# Tuning an antibody Fv against a Chryseobacterium WYL domain-containing protein

The starting design is an antibody Fv set against the helices of a WYL domain-containing protein from Chryseobacterium. Structures and binding changes here are all computed, reflecting how a structure predictor rates each variant's interface, and none is measured.

Target: MKKDFYLTRYALIIKRLESSPATYSQLEDYLLNSFEFQDAGIKSYSIRTLQRDIREISDLFNLSIHNKKKGDNRYYIESRPTMEVDEYNQKQPQQEKD

Starting design: VH: QVQLVQSGAEVKKPGSSVKVSCKASGGTISNHHISWVRQAPGQGLEWMGWIHPKLDVTNYAQKFQGRVIITADESSNTAYMELNSLKSEDTAVYYCAKIFNGYSDSSGSSYPTGLDIWGQGTMVTVSS VL: DIVLTQTPLSLPVSLGDQASISCRSSQSIPEGSIINNFHWYLQKPGQSPKLLIYKASNRFSGVPDRFSGSGSGTDFTLKISRVEAEDLGVYFCSQLNIFTGVTFGAGTKLELK

Predicted complex (target, then binder):
């Protein structure tokens, strides 16, 4: 029973996008060729499901995934959530705030 | 700044239950995982589980599965941890703690990570 | 299950000493991972734990620069260049996996000789 398969799917999406931006087709191929999808017998992954998954990942993990419309429509992980700007601005490479 | 304030110390008998509250001020808990961590006297830290209050998604450490219930009430900005079937080895300080989005490097990426704000702790003593 | 093994469990020091605490993970925690992250916490006597270093090497807000974290994969180190009285307490290494939860090491007590 794959009771929490959507969490597995979210982990795979995040892992793929950690390395580089990806088109829907690249994400689709990555997911469908994964051991997890093959073991579960899942043979499709629609763009509508990706759009829903992006919303759920944002809500659950405060990770924003956007589609850059320029070029080939690559998805990428947003580098800066709005609610945590103060914490984000206080920490930079090679800087230390007391 | 977010602060987490927990309910007061409790003394319980074996076999009973305890419910500890964790109220946030200075910010909402709705979009952050709230963890529960305990520490027996003279011992280390032991993660019990967490909840995402808005989504009502929980995750429990295997050791506590079936005995712990973690809930949240967004309207009161409060998380709760209930531990059932108490034994003497459950004597510990129970902490709530909030997960924050951390910075990873020069790329500026921000992700859920460490426990940045901790409550003051609630001593639960289980004795006959 | 991921296991974090801290060494030493007790570290007696004199003020002004350098201190070094090691933590070994039973599973690799890759550098730059969004899913699995390594942290250090300090618990001073009578206080709640406080986040010290997140994502192996990043000092949290308000943490002095005498604290430094390093490591990736399975071996992680916390160093204090010059121990001060306020640094005494118990140091915990920790990993956080956004899907499976949190694990702590057993702790290292930094105490005066």

Numbering runs sequentially along the heavy chain (HC) and light chain (LC). LC Ile34, Ile35 and Phe99 cover the target helix running from Leu7 to Glu18. HC Leu55 and Val57 rest on a second target helix at Leu60, while HC Pro112 and LC Ile98 and Phe99 gather around its Phe61.

## LC isoleucine 34 to threonine and phenylalanine 99 to tyrosine

The predicted effect of this pair is negative, so the starting design stays. LC Ile34 in CDR-L1 lies against target Ile14, Glu18, Leu63 and Ile77, and LC Phe99 in CDR-L3 against target Leu7, Tyr10, Ala11 and Phe61. Both swaps bring a hydroxyl to largely nonpolar surfaces, which may be costly. The variant has no reliable pose, and neither swap can be blamed alone.

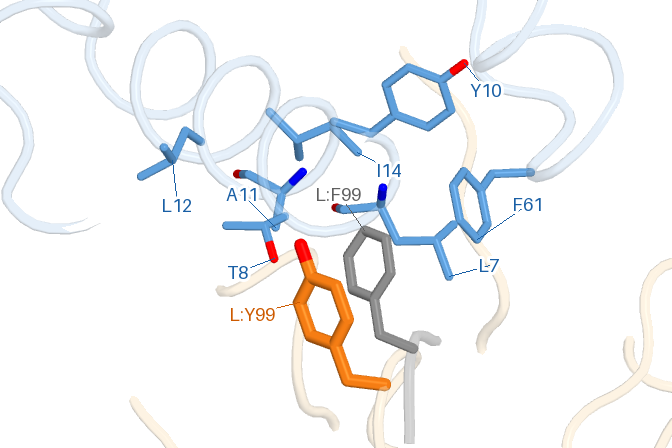
LC phenylalanine 99 (gray) to tyrosine (orange), overlaid on the earlier pose near target Leu7, Tyr10 and Phe61 (blue). Here and below, any dashes link polar atoms that lie close in one sampled model; only those that persist from model to model count as bonds in the text.

## HC aspartate 105 to glycine

Here the predicted effect is neutral, and the swap is dropped. Neither residue at this CDR-H3 position holds a steady target contact. The pose moves and the HC Gly108 backbone hydrogen-bonds to target Ser79, without apparent benefit.

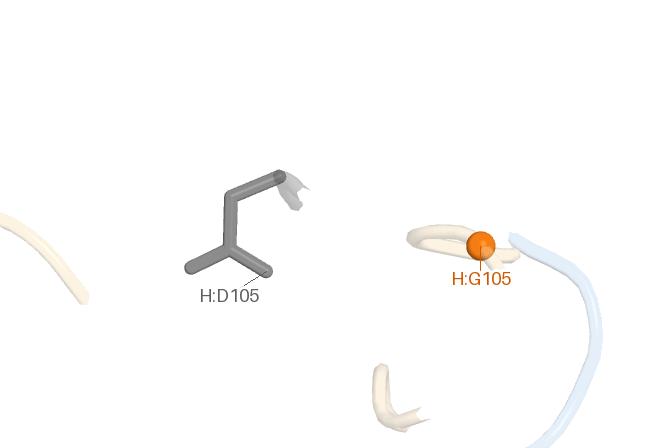
HC aspartate 105 to glycine, overlaid in the new pose, with no target residue close enough to draw.

## LC isoleucine 35 to valine and arginine 59 to aspartate

Together these have a negative predicted effect and are discarded. LC Ile35 covers target Ala11, Ile14 and Lys15, which the shorter valine may struggle to reach. LC Arg59 in CDR-L2 has no stable contact, but its charge reversal could also matter. The variant's placement is too uncertain to tell.

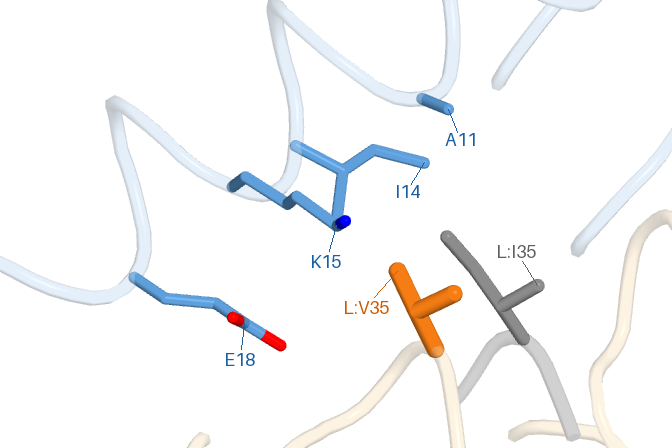
LC isoleucine 35 to valine beside target Ala11, Ile14, Lys15 and Glu18.

## HC histidine 52 to phenylalanine and proline 112 to valine

The predicted effect is neutral, leaving the starting design in place. HC His52 only grazes target Asp59 and Leu60, whereas phenylalanine packs against target Phe61. Valine, however, gives up most of HC Pro112's contact with that ring. HC Lys54 gains a salt bridge to target Asp59 while HC Leu55 and Val57 lose packing, so the changes may cancel.

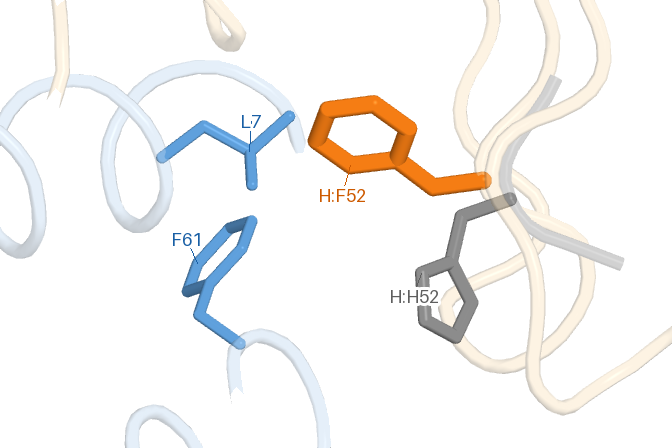
HC histidine 52 to phenylalanine, overlaid in the new pose near target Leu7 and Phe61.

## HC leucine 55 to arginine

This swap has a positive predicted effect and gives the best design so far. The CDR-H2 leucine rests on target Asp59 and Leu60. Arginine keeps the Leu60 contact and adds a salt bridge to target Glu56. A long stem with a positive tip plausibly suits this mix of nonpolar and acidic surface.

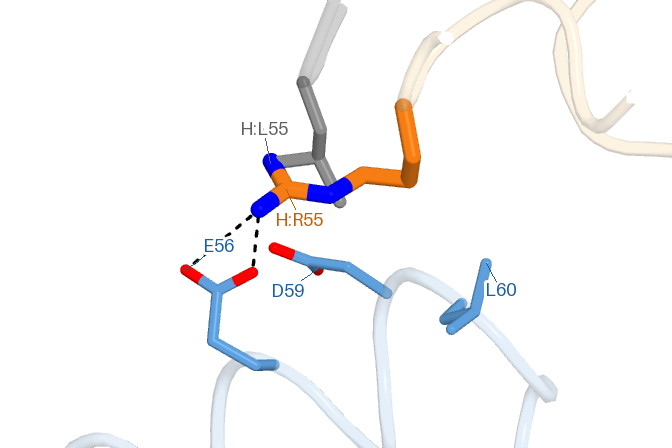
HC leucine 55 to arginine beside target Glu56, Asp59 and Leu60.

## LC phenylalanine 99 to histidine

The predicted effect is strongly negative, and phenylalanine stays. In the best design so far, its ring touches target Leu7, Tyr10, Ala11, Ile14 and Phe61, linking both helices. Histidine yields no dependable pose, probably because a smaller, more polar ring fills this hydrophobic site poorly.

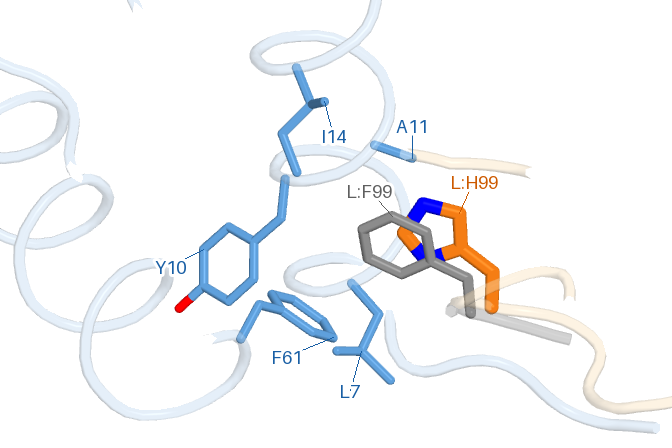
LC phenylalanine 99 to histidine, overlaid on the earlier pose among target Leu7, Tyr10, Ile14 and Phe61.

## HC proline 112 to phenylalanine and LC isoleucine 35 to leucine

With a neutral predicted effect, neither swap is kept. HC Phe112 meets target Phe61 just as proline does. LC Leu35 trades packing on target Ala11 for Glu18, retaining Ile14, Lys15 and the backbone hydrogen bond to Glu18. Both sites seem to tolerate another hydrophobic shape.

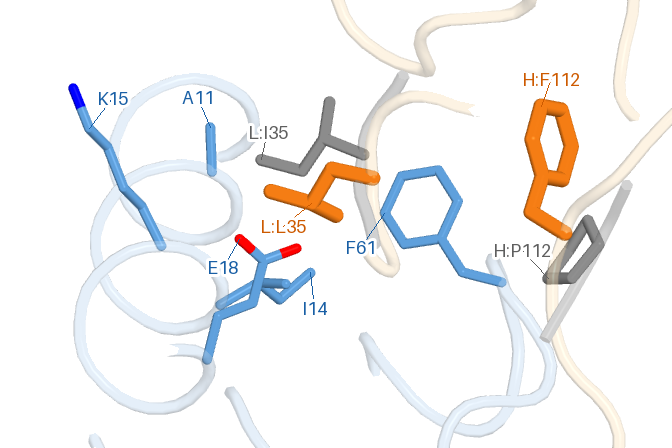
LC isoleucine 35 to leucine and HC proline 112 to phenylalanine, near target Ile14, Lys15, Glu18 and Phe61.

## HC serine 110 to alanine and LC serine 33 to asparagine

This design's predicted effect is neutral, so it is set aside. HC Ser110 leans on target Thr82, while alanine merely brushes target Phe61, Asn62, Leu63 and Arg80. LC position 33 skims target Glu18 either way. Neither serine looks essential.

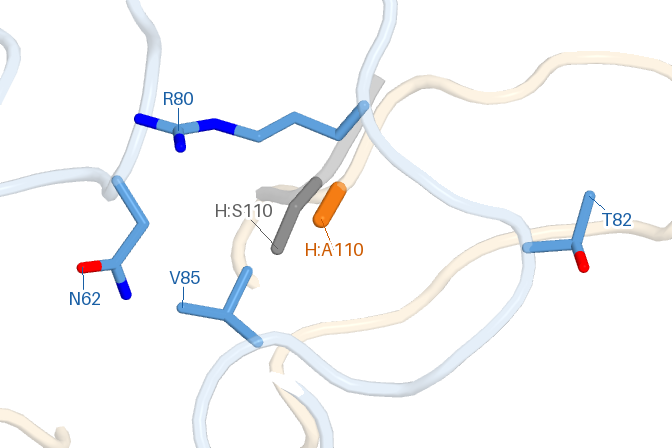
HC serine 110 to alanine near target Asn62, Arg80, Thr82 and Val85.

## HC serine 107 to glutamate and LC phenylalanine 99 to tyrosine

The pair is neutral in predicted effect and is not carried forward. HC Ser107 lightly touches target Ser79 and Arg80, and glutamate brings a like charge near target Glu78. LC Tyr99 hydrogen-bonds to target Thr8 and keeps Ala11, but leaves phenylalanine's other partners. New packing by HC Val57 on target Tyr6 and LC Ile98 on target Ile14 may compensate.

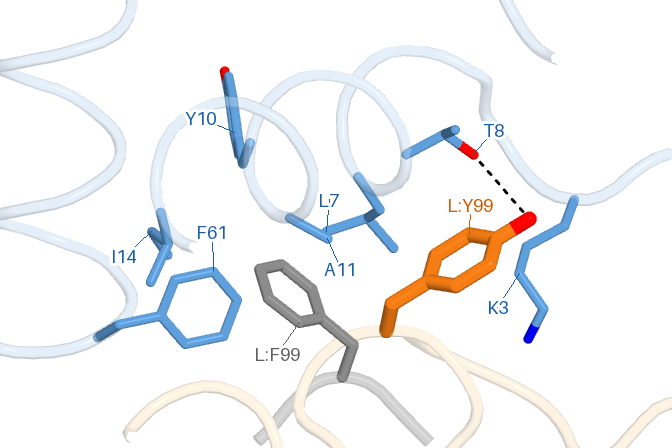
LC phenylalanine 99 to tyrosine near target Leu7, Thr8, Ala11 and Phe61.

## HC histidine 32 to lysine, histidine 33 to phenylalanine and tyrosine 103 to phenylalanine

These swaps add up to a neutral predicted effect and are dropped. HC position 32 loses a faint contact with target Glu84, while position 33 goes from grazing target Leu60 to packing on Leu60 and Phe61. HC Phe103 keeps target Val85 but exchanges Pro81 and Thr82 for Gln92. Lost contacts with target Asn62 and Arg80 may offset the added aromatic packing.

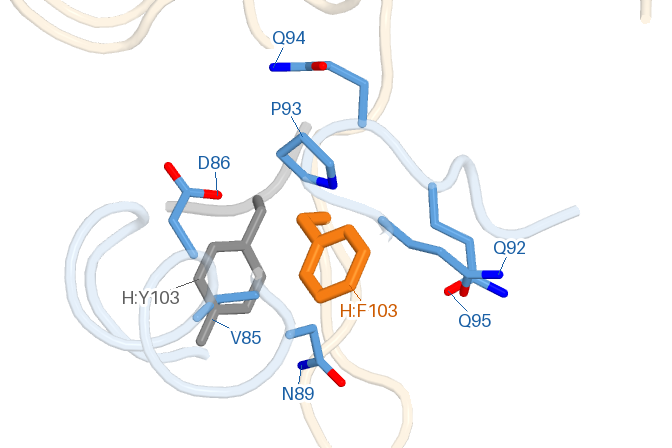
HC tyrosine 103 to phenylalanine, overlaid in the new pose near target Val85 and Gln92.

## HC histidine 32 to lysine, serine 107 to glycine, glycine 108 to serine and LC phenylalanine 38 to leucine

The predicted effect is positive, making this the best design so far. HC Lys32, HC Gly107 and LC Leu38 make no steady target contact. HC Ser108 just reaches target Ser79, losing glycine's backbone hydrogen bond with target Arg80. These contacts don't explain the gain, though moving the glycine could reshape CDR-H3.

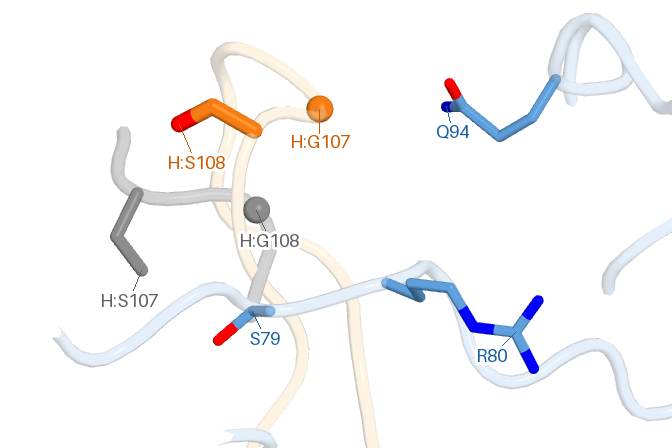
HC glycine 108 to serine and serine 107 to glycine near target Ser79, Arg80 and Gln94.

## HC phenylalanine 100 to tryptophan and LC phenylalanine 99 to tyrosine

A negative predicted effect rules this pair out. HC position 100 stays off the target, and LC Tyr99 retains only target Ala11 from phenylalanine's patch. HC His33 and Ser110 gain hydrogen bonds to target Leu60 and Asn62. Lost hydrophobic packing may outweigh them, but tyrosine appeared in a neutral design earlier, so tryptophan's bulk could contribute.

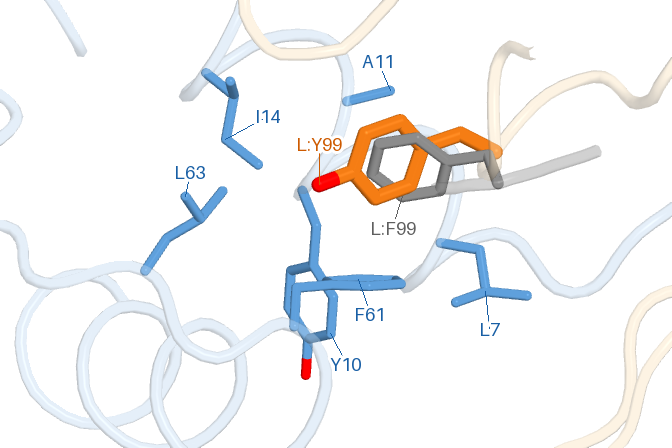
LC phenylalanine 99 to tyrosine near target Leu7, Tyr10, Ala11 and Phe61.

## HC phenylalanine 100 to leucine and serine 109 to tyrosine

For this pair the predicted effect is positive, and both swaps join the best design so far. HC position 100 still has no steady contact, and position 109 trades a light touch on target Ser79 for one on Pro81. The benefit may be indirect, since the shifted pose lets HC Lys32 form a salt bridge with target Glu84.

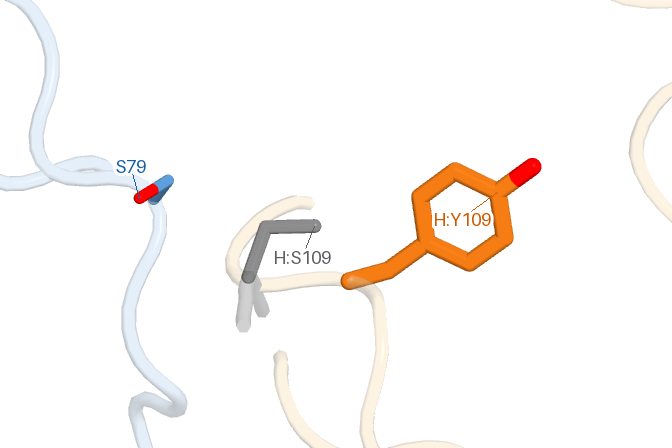
HC serine 109 to tyrosine near target Ser79.

## LC isoleucine 34 to valine

This swap's predicted effect is strongly negative, so isoleucine stays. Valine preserves the backbone hydrogen bond to target Glu18 and packing on Glu18 and Leu63, but loses target Ile14 and Ile77. Isoleucine's extra carbon apparently helps span the patch between helix and strand. The similarly short threonine also featured in a weaker design.

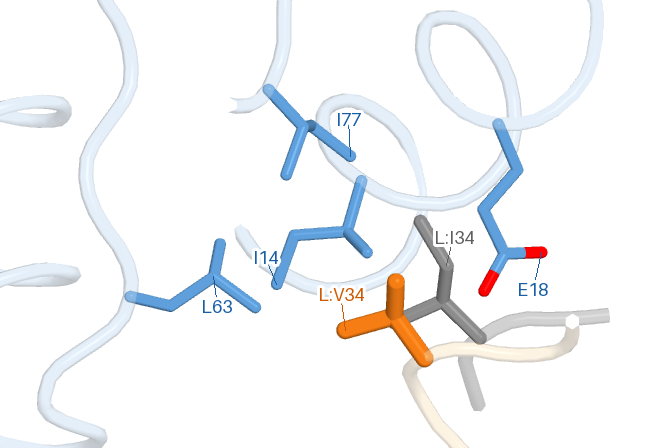
LC isoleucine 34 to valine among target Ile14, Glu18, Leu63 and Ile77.

## LC isoleucine 35 to methionine, serine 61 to glycine and leucine 96 to phenylalanine

The combined predicted effect is positive, and this becomes the best design so far. Flexible LC Met35 keeps target Ala11, Ile14 and Lys15 but drops the backbone hydrogen bond to Glu18. The other two positions make no steady contact.

As the pose shifts, HC Trp50 meets target Phe61, HC Val57 reaches target Tyr6, and HC His33 hydrogen-bonds to the target Leu60 backbone. Losses include the HC Lys32 salt bridge and LC Ile34's contact with target Ile14. Better heavy-chain seating may explain the gain, which belongs to the swaps as a group.

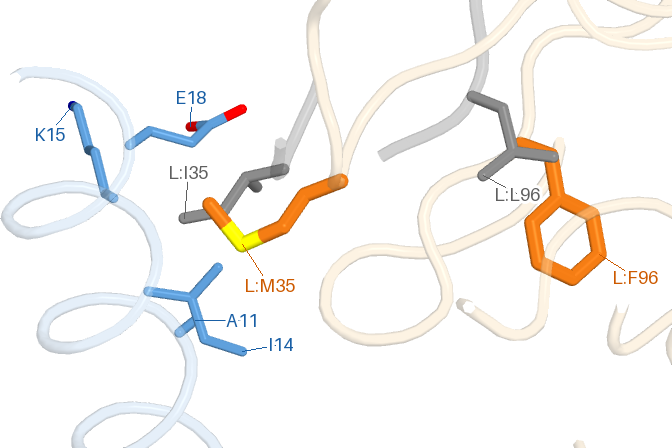
LC isoleucine 35 to methionine and leucine 96 to phenylalanine, with target Ala11, Ile14, Lys15 and Glu18.

## HC histidine 52 to tyrosine and glycine 102 to histidine

These have a positive predicted effect and are carried forward. HC Tyr52 keeps histidine's packing on target Leu60 and adds a hydrogen bond to the target Asp59 backbone. HC His102 brushes target Gln92 and Gln95, where glycine skimmed Val85. HC Arg55 gains a salt bridge to target Asp59, while HC Tyr109 exchanges packing on target Leu63 and Ile77 for a backbone hydrogen bond to Asn62. The bonds around Asp59 are a plausible cause, though neither swap is tested alone.

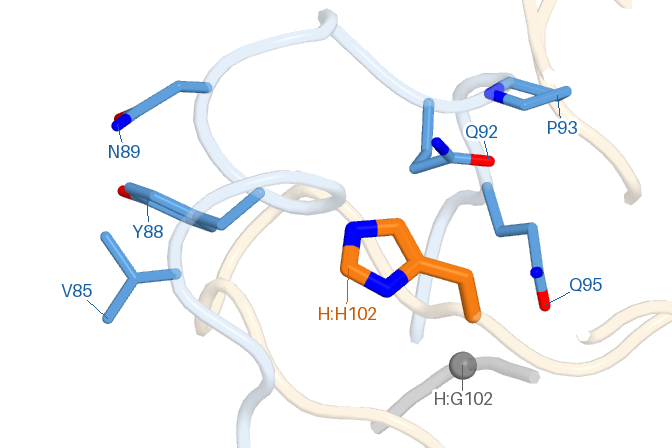
HC glycine 102 to histidine near target Val85, Gln92 and Gln95.

## HC serine 106 to glycine

The predicted effect is neutral, and serine stays. Neither residue engages the target steadily. HC Arg55 loses packing on target Asp59 at no evident cost.

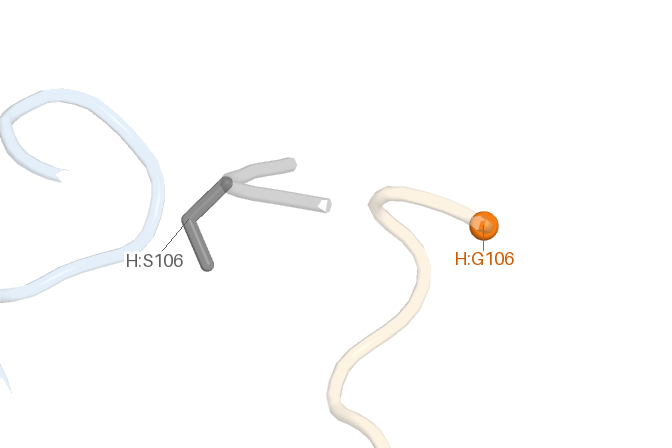
HC serine 106 to glycine, overlaid in the new pose, with no target residue within drawing range.

## The overall best design

The design that introduces HC Tyr52 and His102 is the overall best, with a confidently modelled interface and predicted binding far better than the start. It also carries HC Lys32, Arg55, Leu100, Gly107, Ser108 and Tyr109, plus LC Met35, Leu38, Gly61 and Phe96.

Final design: VH: QVQLVQSGAEVKKPGSSVKVSCKASGGTISNKHISWVRQAPGQGLEWMGWIYPKRDVTNYAQKFQGRVIITADESSNTAYMELNSLKSEDTAVYYCAKILNHYSDSGSYSYPTGLDIWGQGTMVTVSS VL: DIVLTQTPLSLPVSLGDQASISCRSSQSIPEGSIMNNLHWYLQKPGQSPKLLIYKASNRFGGVPDRFSGSGSGTDFTLKISRVEAEDLGVYFCSQFNIFTGVTFGAGTKLELK

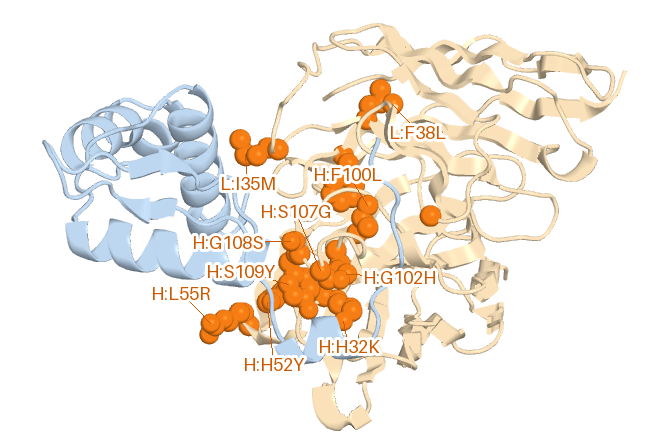
The final complex, with the target pale blue, the binder pale orange and changed side chains as orange spheres.

## What this target wants from a binder

The predictions favor hydrophobic coverage of the target's first helix and Phe61. That means phenylalanine at LC 99, isoleucine at LC 34 reaching target Leu63 and Ile77, and methionine, isoleucine or leucine at LC 35. HC His33, Trp50, Tyr111 and Pro112 and LC Ile98 complete the packing around target Phe61.

At the target's acidic Glu56 and Asp59, they favor a long positive side chain at HC 55, the only swap to improve the prediction on its own. Tyrosine at HC 52 fits alongside, packing and hydrogen-bonding at once.

They disfavor shortening LC 34 or putting histidine at LC 99. Tyrosine at LC 99 never features in an improved design, and valine at LC 35 is suspect, though neither is tested alone. Glycine swaps at HC 105 and 106, away from the target, offer no predicted gain.